# Mutational analysis of a minibinder against a Campylobacter phage tail protein

The target was a phage tail protein from an unclassified Campylobacter.

Target sequence: MATQRVKNISYLARVELDLSEAEVSGDIFIIPSGAEILALNVEVAEAGDAGLKIDLGLNDSAEFFANDLTIDILGNHASSVVTTSTKESLINYTLSTNATQGKLIFRLHYFLPSEILAEY

Starting binder sequence: DNYNYKIINIIMAGGVLSVFFKNKDGEDGLLAIFFYDDDTYMAVNPSAEMPEPEYYEITLDKTYEEYKNDYELAIELVEELFEEYGIV

Backbone model:
Amino acid sequence: MATQRVKNISYLARVELDLSEAEVSGDIFIIPSGAEILALNVEVAEAGDAGLKIDLGLNDSAEFFANDLTIDILGNHASSVVTTSTKESLINYTLSTNATQGKLIFRLHYFLPSEILAEY
Amino acid sequence: DNYNYKIINIIMAGGVLSVFFKNKDGEDGLLAIFFYDDDTYMAVNPSAEMPEPEYYEITLDKTYEEYKNDYELAIELVEELFEEYGIV
């Protein structure tokens, strides 16, 4: 039986993006230092412009989670890329072009491992 | 609809099974299973408005890798947990 096991602190974050008002790129989530990012979902709730695509990035790496996801048809995309943030970090998006229509919902699961919160 | 949760995604990564779902009120929820050798537990946010998840210690017959390699088993597990713990 492990003596220092405590439950990880699990978080759900949700953001909506109206593509008719969106910048071509922007920040979606701010992630605390030491978090483990487990799952990222993008739902196309209203279809974007024909041929419109989106990248999902982390900080300066614009395609870290996903590249060229199609968002001109209703549906869901998921990224299972796992990473641990080493500093407060930004999950961001980049559109393939300016958008005039559509709506996206982003969902994120990350957790704060109890072992990471302890001093090394 | 009391039994109409809708599974959006099941994602297995990092030793964790993550479920994005819509609850019966159409709100976004999360179910997560953390697979540890000696202490497997489930964290549930029934709505994104909840400040913290509810935690449940659970016992599973199969390992993380067994669920990861058989999506139908993962779906069955998730559906059983929704019903058993009244998450819907």

All structures and binding effects described here were computed, not measured.

## Phe20→Val, Phe34→Leu, Asn45→Trp

Binder Phe20, on strand 2, lay against target Leu12, Ala39, Asn41, Arg107, Leu108 and His109. Phe34, on strand 3, met target Asn8, Ser10 and Phe111, while Asn45 grazed target Ser10 and Leu12. The predicted outcome was a large loss of affinity relative to the starting design. No reliable complex emerged, possibly because smaller aliphatic groups could not cover the surfaces left by two aromatic rings.

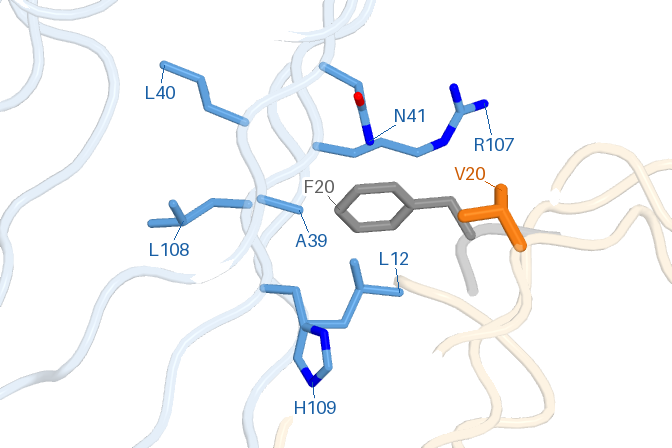
Phe20→Val near target Leu12, Ala39 and His109, with the old side chain gray, the new one orange and target residues blue. Dashes in these pictures mark polar contacts in a single prediction; the text follows the consensus of the predictions, so the two can differ.

## Gly29→Ala, Phe34→Trp, Thr59→Pro

Binder Gly29 brushed target Leu12, Phe34 rested on target Asn8, Ser10 and Phe111, and Thr59 had no lasting contact. When these mutations were introduced, predicted binding improved, and the mutant became the working design.

Trp34 kept target Asn8 and Phe111, reached Leu38 and hydrogen-bonded to Ser10, while Ala29 and Pro59 added no contacts. Binder Asp39 gained a salt bridge to target Arg5, and binder Asn45 a hydrogen bond to the target Ser10 backbone, although binder Tyr36 lost its bond to target Asn8. The larger indole ring, with its hydrogen-bond donor, plausibly suited this partly polar patch, but it was not tested alone.

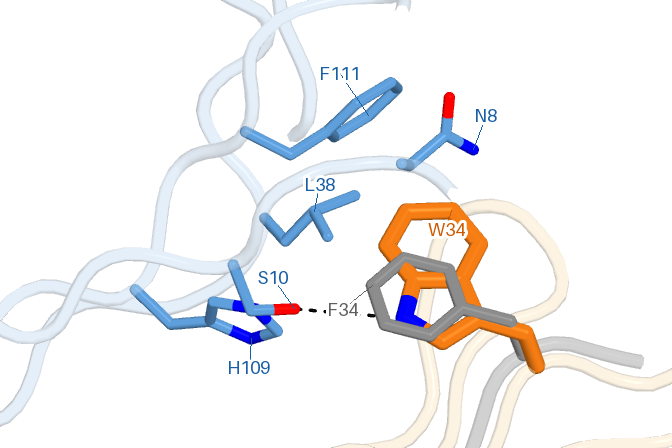
Phe34→Trp beside target Asn8, Ser10, Leu38 and Phe111.

## Phe20→Asp, Ala32→Leu, Ala48→Val

Binder Phe20 covered the patch around target Ala39 and His109, Ala32 skimmed target Ser10 and His109, and loop residue Ala48 touched target Leu12. With these mutations, the binder was predicted to bind far worse and had no dependable pose. Replacing a well-packed ring with a carboxylate, which is costly to strip of water, was a likely contributor.

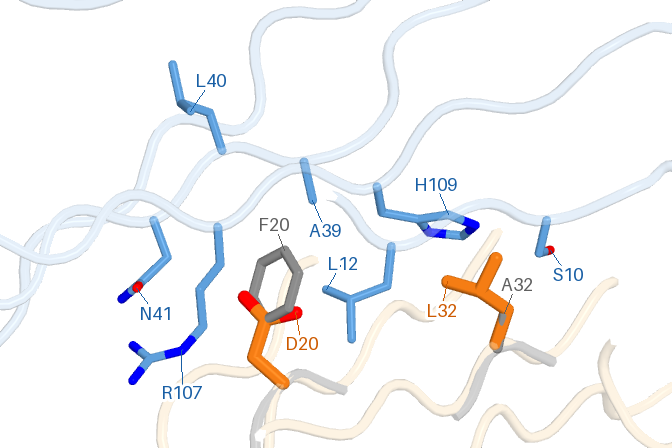
Phe20→Asp and Ala32→Leu overlaid on the earlier pose, near target Ser10, Leu12 and His109.

## Ile11→Phe, Ala13→His, Phe20→Asn

On strand 1, binder Ile11 contacted target Ala39, Ala78 and Ser80, and Ala13 contacted target Ser80. Phe20 occupied its neighbouring patch. The three mutations produced a much weaker predicted binder, whose placement was uncertain. Asn20 probably supplied too little nonpolar surface, and the new rings may have crowded strand 1.

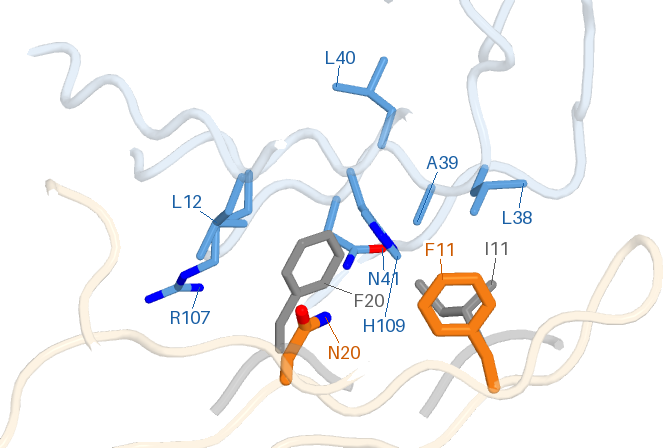
Phe20→Asn and Ile11→Phe near target Leu38, Ala39, Asn41 and His109.

## Ile8→Met, Ala13→Met, Ala32→Gln

Binder Ile8 leaned on target Arg107 and Ala13 on target Ser80, while Ala32 lay just within reach of target Ser10 and His109. Carrying these mutations, the modelled complex appeared far less stable than that of the working design. No pose could be trusted, but long side chains may have found little room where the alanines had been.

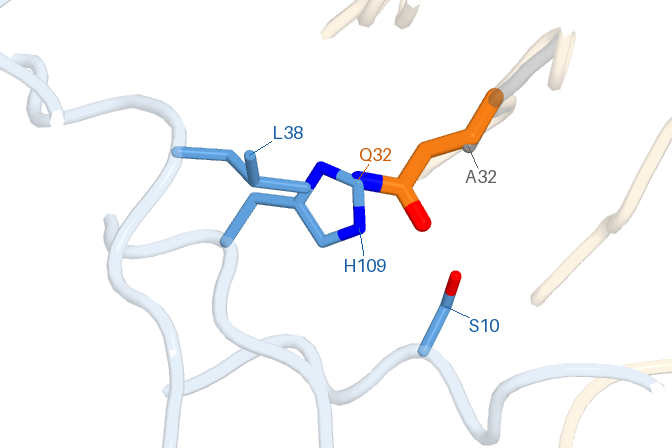
Ala32→Gln overlaid on the earlier pose, near target Ser10, Leu38 and His109.

## Phe20→Tyr, Ala29→Tyr, Asp39→Ile

Binder Phe20 sat between target Leu12 and Asn41, Ala29 grazed target Leu12, and Asp39 formed a salt bridge with target Arg5. This mutant was expected to bind much less tightly, and no convincing complex was obtained. Ile39 could not retain the ion pair, and either tyrosine might have been too large for its site.

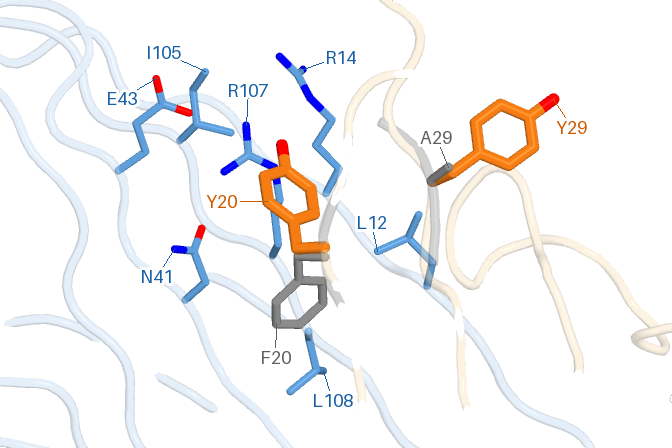
Phe20→Tyr and Ala29→Tyr overlaid on the earlier pose, near target Leu12, Arg14, Asn41 and Arg107.

## Thr40→Ser, Tyr41→Val, Pro46→Ala

On strand 4, binder Tyr41 lay against target Arg5 and Lys7 and hydrogen-bonded to the Asn8 backbone. Thr40 and Pro46 had no persistent contacts. The predicted outcome was a gain of affinity, and all three mutations were carried forward.

None of the new residues held a contact. Binder Glu57 switched its salt bridge from target Lys7 to Arg5, while binder Asp28 and Asp39 stopped packing against target Arg107 and Arg5, respectively. These changes did not explain the gain, though valine's preference for β-strands may have helped.

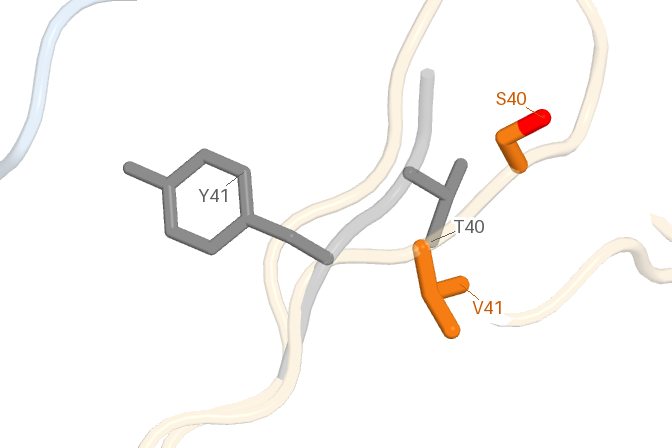
Tyr41→Val and Thr40→Ser, with the old binder overlaid on the new pose and no target residue close enough to draw.

## Ile8→Val, Leu30→Phe, Tyr55→Trp

Binder Ile8 touched target Arg107 and made a backbone hydrogen bond to Asn76. Leu30, on strand 3, contacted target Leu12 and His109, and Tyr55, on strand 5, met target Lys7. When these mutations were introduced, predicted binding weakened sharply, leaving no credible pose. A rigid ring at position 30 may have fitted poorly between its target neighbours.

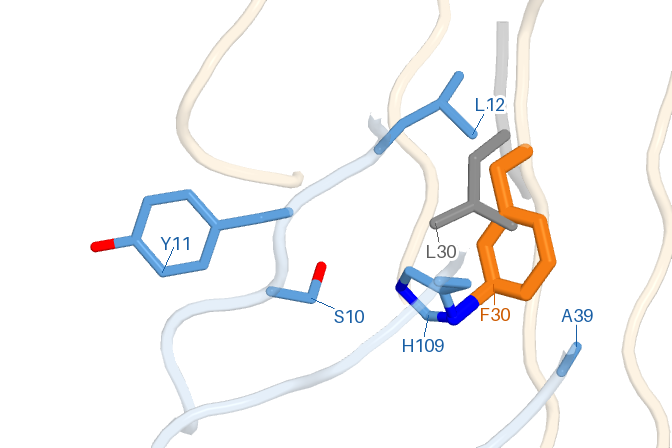
Leu30→Phe beside target Leu12 and His109.

## Ala48→Pro, Glu54→Arg, Glu57→Asp

Binder Ala48 by now only brushed target Leu12, Glu54 had no stable partner, and Glu57 paired with target Arg5. With these mutations, the binder was predicted to bind about as well as before, and the working design was kept.

Pro48 settled against target Leu12, Asp57 preserved the salt bridge, and Arg54 stayed free. Binder Met42 and Tyr55 picked up target Lys7 and Leu117, respectively. The added contacts were perhaps too minor to matter, or were offset by another change.

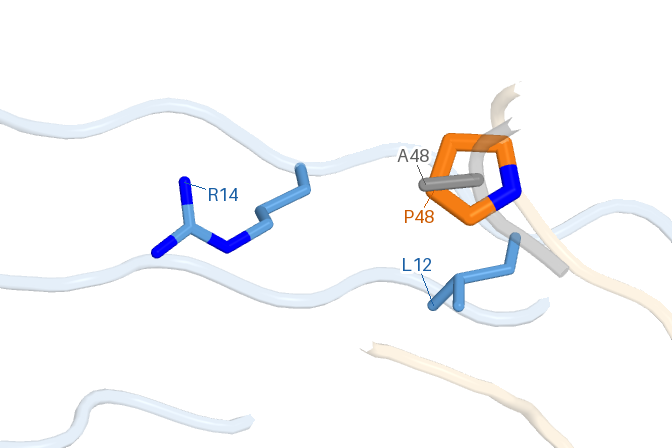
Ala48→Pro near target Leu12 and Arg14.

## Ala48→Pro, Tyr55→Phe, Glu66→Asp

Binder Ala48 lay at the fringe of target Leu12, Tyr55 rested on target Lys7, and Glu66, in helix 1, had no steady contact. These mutations yielded a stronger predicted binder, which became the working design.

Pro48 again engaged target Leu12, Phe55 met target Ile9 and Leu117 as well as Lys7, and Asp66 remained unengaged. Binder Met42 gained target Lys7, and binder Pro53 gained target Ile9. Losing the hydroxyl plausibly let the ring settle into a nonpolar patch. Pro48 had brought no net gain in the preceding mutant, which pointed toward Phe55 without isolating it.

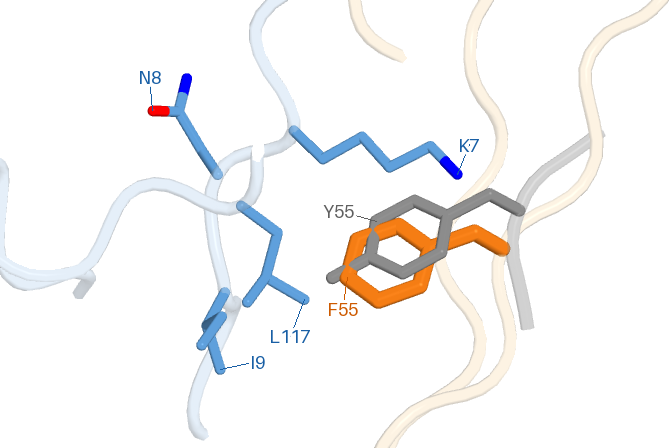
Tyr55→Phe beside target Lys7, Ile9 and Leu117.

## Tyr3→Asp, Phe21→Thr, Glu72→Asp

Binder Tyr3 in a loop, Phe21 on strand 2 and Glu72 in helix 2 all lacked lasting target contacts. Carrying these mutations, the modelled complex appeared less stable than that of the working design. The replacements made no contacts either, so any explanation was indirect: removing two aromatic groups may have loosened the binder's own fold.

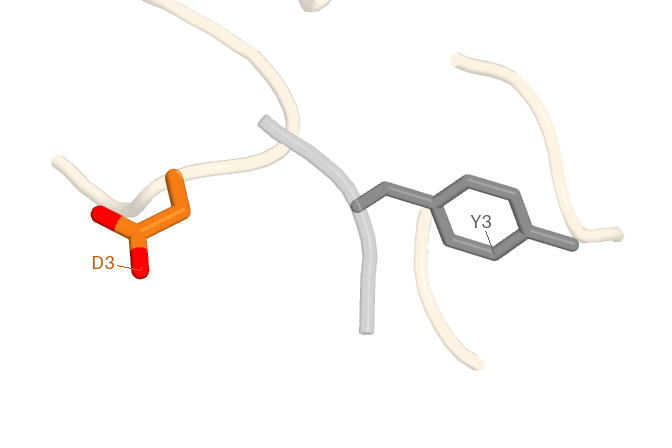
Tyr3→Asp, with the old binder overlaid on the new pose and no target residue close enough to draw.

## Leu30→Phe, Val44→Ala, Pro48→Arg

Binder Leu30 and Pro48 both contacted target Leu12, Leu30 also met target His109, and Val44 skimmed target Asn8 and Ser10. This mutant was expected to bind far less tightly, and its pose was unresolved. The result again cast suspicion on Phe30, although Arg48 also put a charge beside a nonpolar contact.

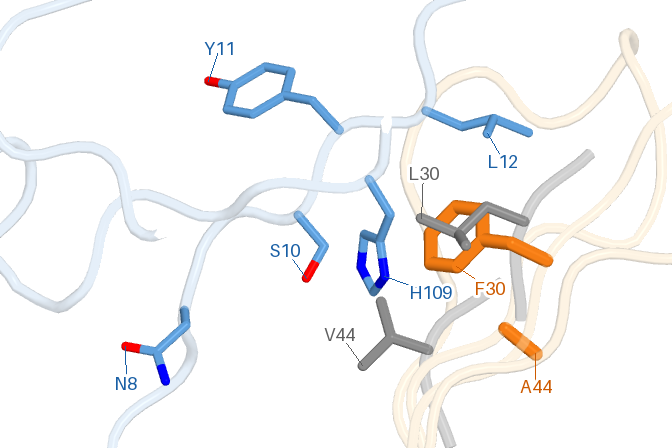
Leu30→Phe and Val44→Ala near target Asn8, Ser10, Leu12 and His109.

## Leu30→Ala, Ala32→Thr, Glu57→Thr

Binder Leu30 lay on target Leu12 and His109, and Ala32 grazed target Ser10 and His109. Glu57 paired with target Arg5, though close to the like-charged Glu119. The predicted outcome was a large loss of affinity.

Ala30 kept both partners, Thr32 touched target Leu38 and hydrogen-bonded to His109, and Thr57 lost the salt bridge. The binder shifted, gaining hydrogen bonds through its Asn45 and a contact through its Pro51. However, binder Ile11 left target Ala39 and Ser80, and binder Val16 left target Leu38. The new bonds apparently did not compensate for the lost packing and ion pair.

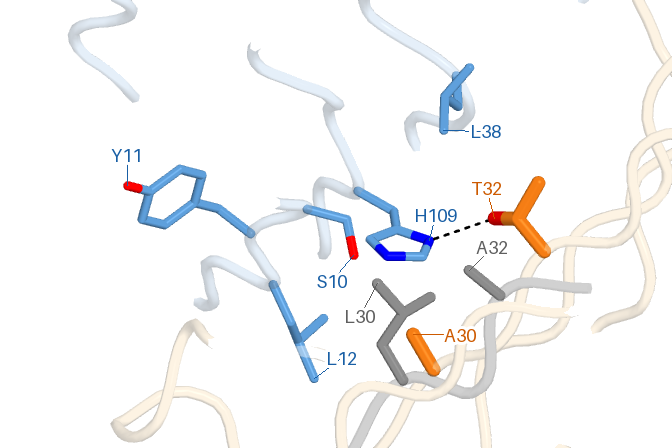
Leu30→Ala and Ala32→Thr near target Leu12, Leu38 and His109.

## Lys22→Arg, Glu57→Asp, Ala74→Leu

Binder Lys22 sat near the like charges of target Arg14 and Arg107, Glu57 paired with target Arg5, and Ala74, in helix 2, had no regular contact. When these mutations were introduced, predicted binding was greatly weakened.

Arg22 formed a salt bridge with target Glu43 but remained near Arg107, and binder Asn9 gained packing against target Asn41. Asp57 only brushed target Arg5 and Lys7. Because Asp57 had kept its salt bridge in an earlier mutant, shortening alone was an incomplete explanation. Leu74, which made no target contact, may have disturbed the fold.

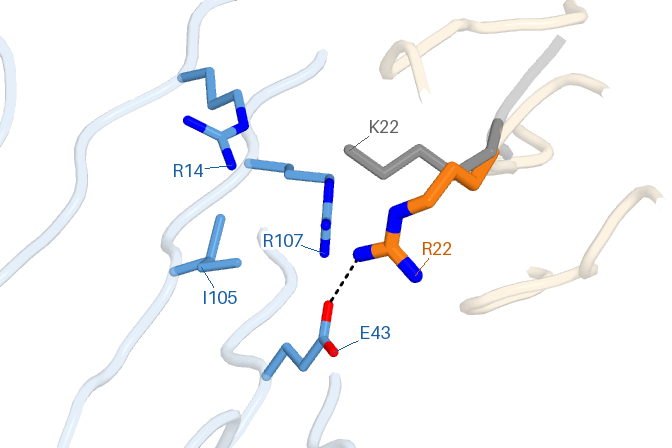
Lys22→Arg near target Arg14, Glu43 and Arg107.

## Asn9→Leu, Asp28→Asn, Phe55→Glu

Binder Asn9 hydrogen-bonded to target Asn41 and touched Asn76, Asp28 formed salt bridges with target Arg14 and Arg107, and Phe55 covered target Lys7, Ile9 and Leu117. With these mutations, the binder was predicted to bind far worse and could not be placed reliably. Each probably spoiled a chemical match, by removing a hydrogen-bonding amide, neutralizing an acid or charging a nonpolar contact.

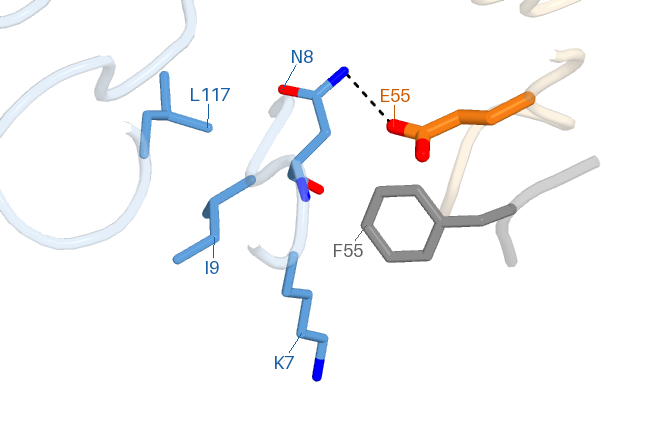
Phe55→Glu beside target Lys7, Ile9 and Leu117.

## Ala29→Gly, Pro48→Ala, Phe55→Tyr

Binder Ala29 grazed target Leu12, Pro48 rested on it, and Phe55 met target Lys7, Ile9 and Leu117. Restoring the starting residues gave a weaker predicted binder. Gly29 and Ala48 only brushed target Leu12, and Tyr55 retained just target Lys7. The reduced packing supported a role for Pro48 and Phe55, although glycine may also have loosened strand 3.

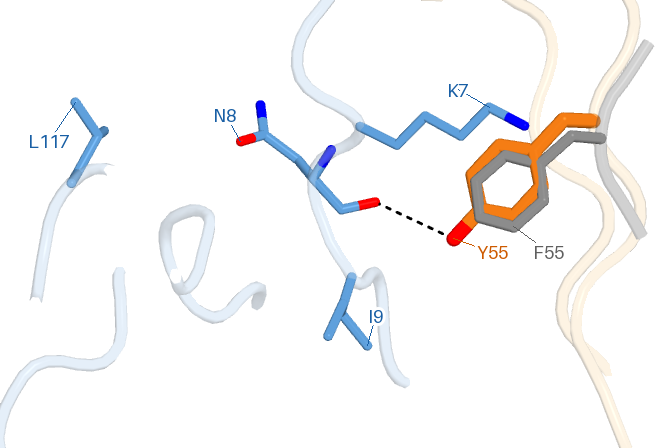
Phe55→Tyr beside target Lys7, Ile9 and Leu117.

## Leu30→His, Ser47→Ala, Glu57→Asp

Binder Leu30 contacted target Leu12 and His109, loop residue Ser47 skimmed target Leu12, and Glu57 paired with target Arg5. Carrying these mutations, the modelled complex appeared far less stable and had no trustworthy geometry. A polar ring probably matched the site less well than leucine, consistent with the losses in every other mutant altering position 30.

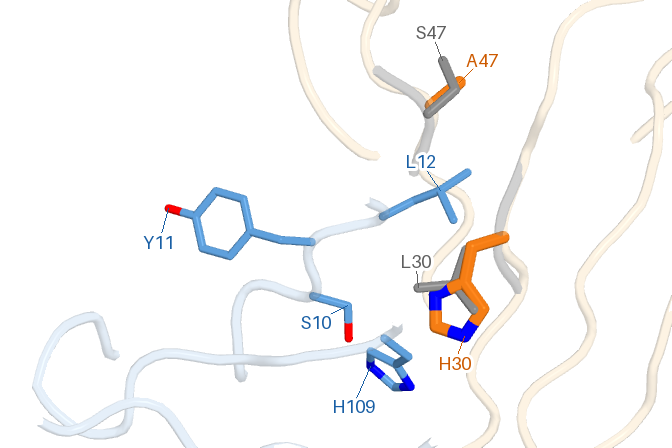
Leu30→His and Ser47→Ala overlaid on the earlier pose, near target Leu12 and His109.

## Ala13→Ile, Pro48→Met, Glu57→Trp

Binder Ala13 touched target Ser80, Pro48 touched target Leu12, and Glu57 held its salt bridge to target Arg5. This mutant was expected to bind much less tightly than the working design.

Ile13 added target Val82 and Met48 added target Ala13 and Arg14, but Trp57 only grazed target Arg5. The pose moved, and binder Ile11, Ser18 and Trp34 lost packing against target Ser80, His109 and Leu38, respectively. Bulk at the edges may have levered the central contacts apart.

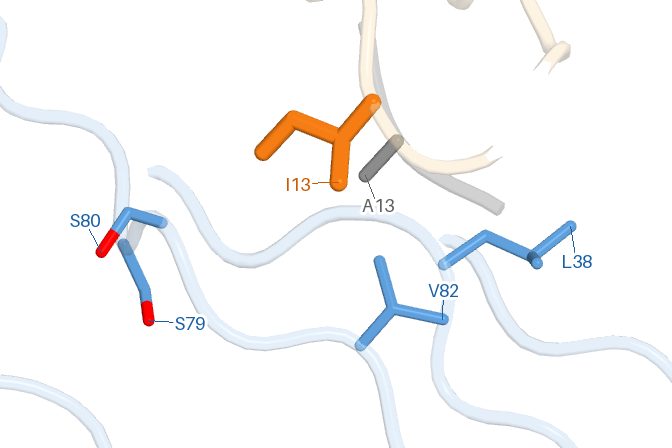
Ala13→Ile near target Ser80 and Val82.

## Ile8→Tyr, Ile11→Leu, Tyr36→Gln

Binder Ile8 contacted target Asn76 and Arg107, and Ile11 lay on target Ala39, Asn41, Ala78 and Ser80. Tyr36 rested on target Arg5 and hydrogen-bonded to the Val6 backbone. The predicted outcome was a large loss of affinity, with no well-defined complex. Strand 1 may have depended on isoleucine's particular shape, and Gln36 lacked a ring to lay against the arginine.

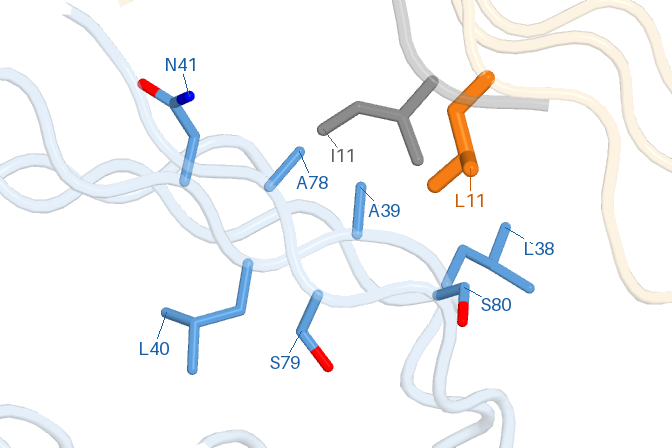
Ile11→Leu near target Ala39, Asn41, Ala78 and Ser80.

## The final design

The best design overall carried Gly29→Ala, Phe34→Trp, Thr40→Ser, Tyr41→Val, Pro46→Ala, Ala48→Pro, Tyr55→Phe, Thr59→Pro and Glu66→Asp. It was predicted to bind far better than the starting design, through a confidently modelled interface.

Final binder sequence: DNYNYKIINIIMAGGVLSVFFKNKDGEDALLAIWFYDDDSVMAVNASPEMPEPEFYEIPLDKTYEDYKNDYELAIELVEELFEEYGIV

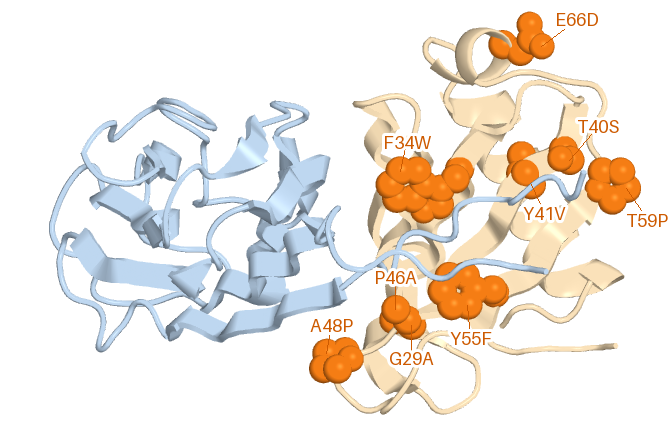
The final complex, with the target pale blue, the binder pale orange and side chains differing from the start as orange spheres.

## What the predictions favored

Because mutations came in threes, preferences at single positions remained inferences. The predictions favored a nonpolar centre, with binder Phe20 and Leu30 against target Leu12 and His109, and binder Ile11 over target Ala39 and Ala78. Around it, they favored tryptophan at binder position 34 against target Leu38 and Phe111, phenylalanine at 55 against target Ile9 and Leu117, and proline at 48 beside target Leu12.

The favored polar contacts were hydrogen bonds from binder Asn9 and Ser18 to target Asn41 and His109, respectively. Acidic side chains complemented the target's arginines, with binder Asp28 facing Arg14 and Arg107, and binder Asp38 and Glu57 facing Arg5.

The predictions disfavored mutants that replaced binder Ile8, Ile11, Phe20 or Leu30, enlarged Ala13 or Ala32, or removed the charge at 28 or 57. Extra contacts brought no predicted benefit when they came with a shifted pose and lost central packing.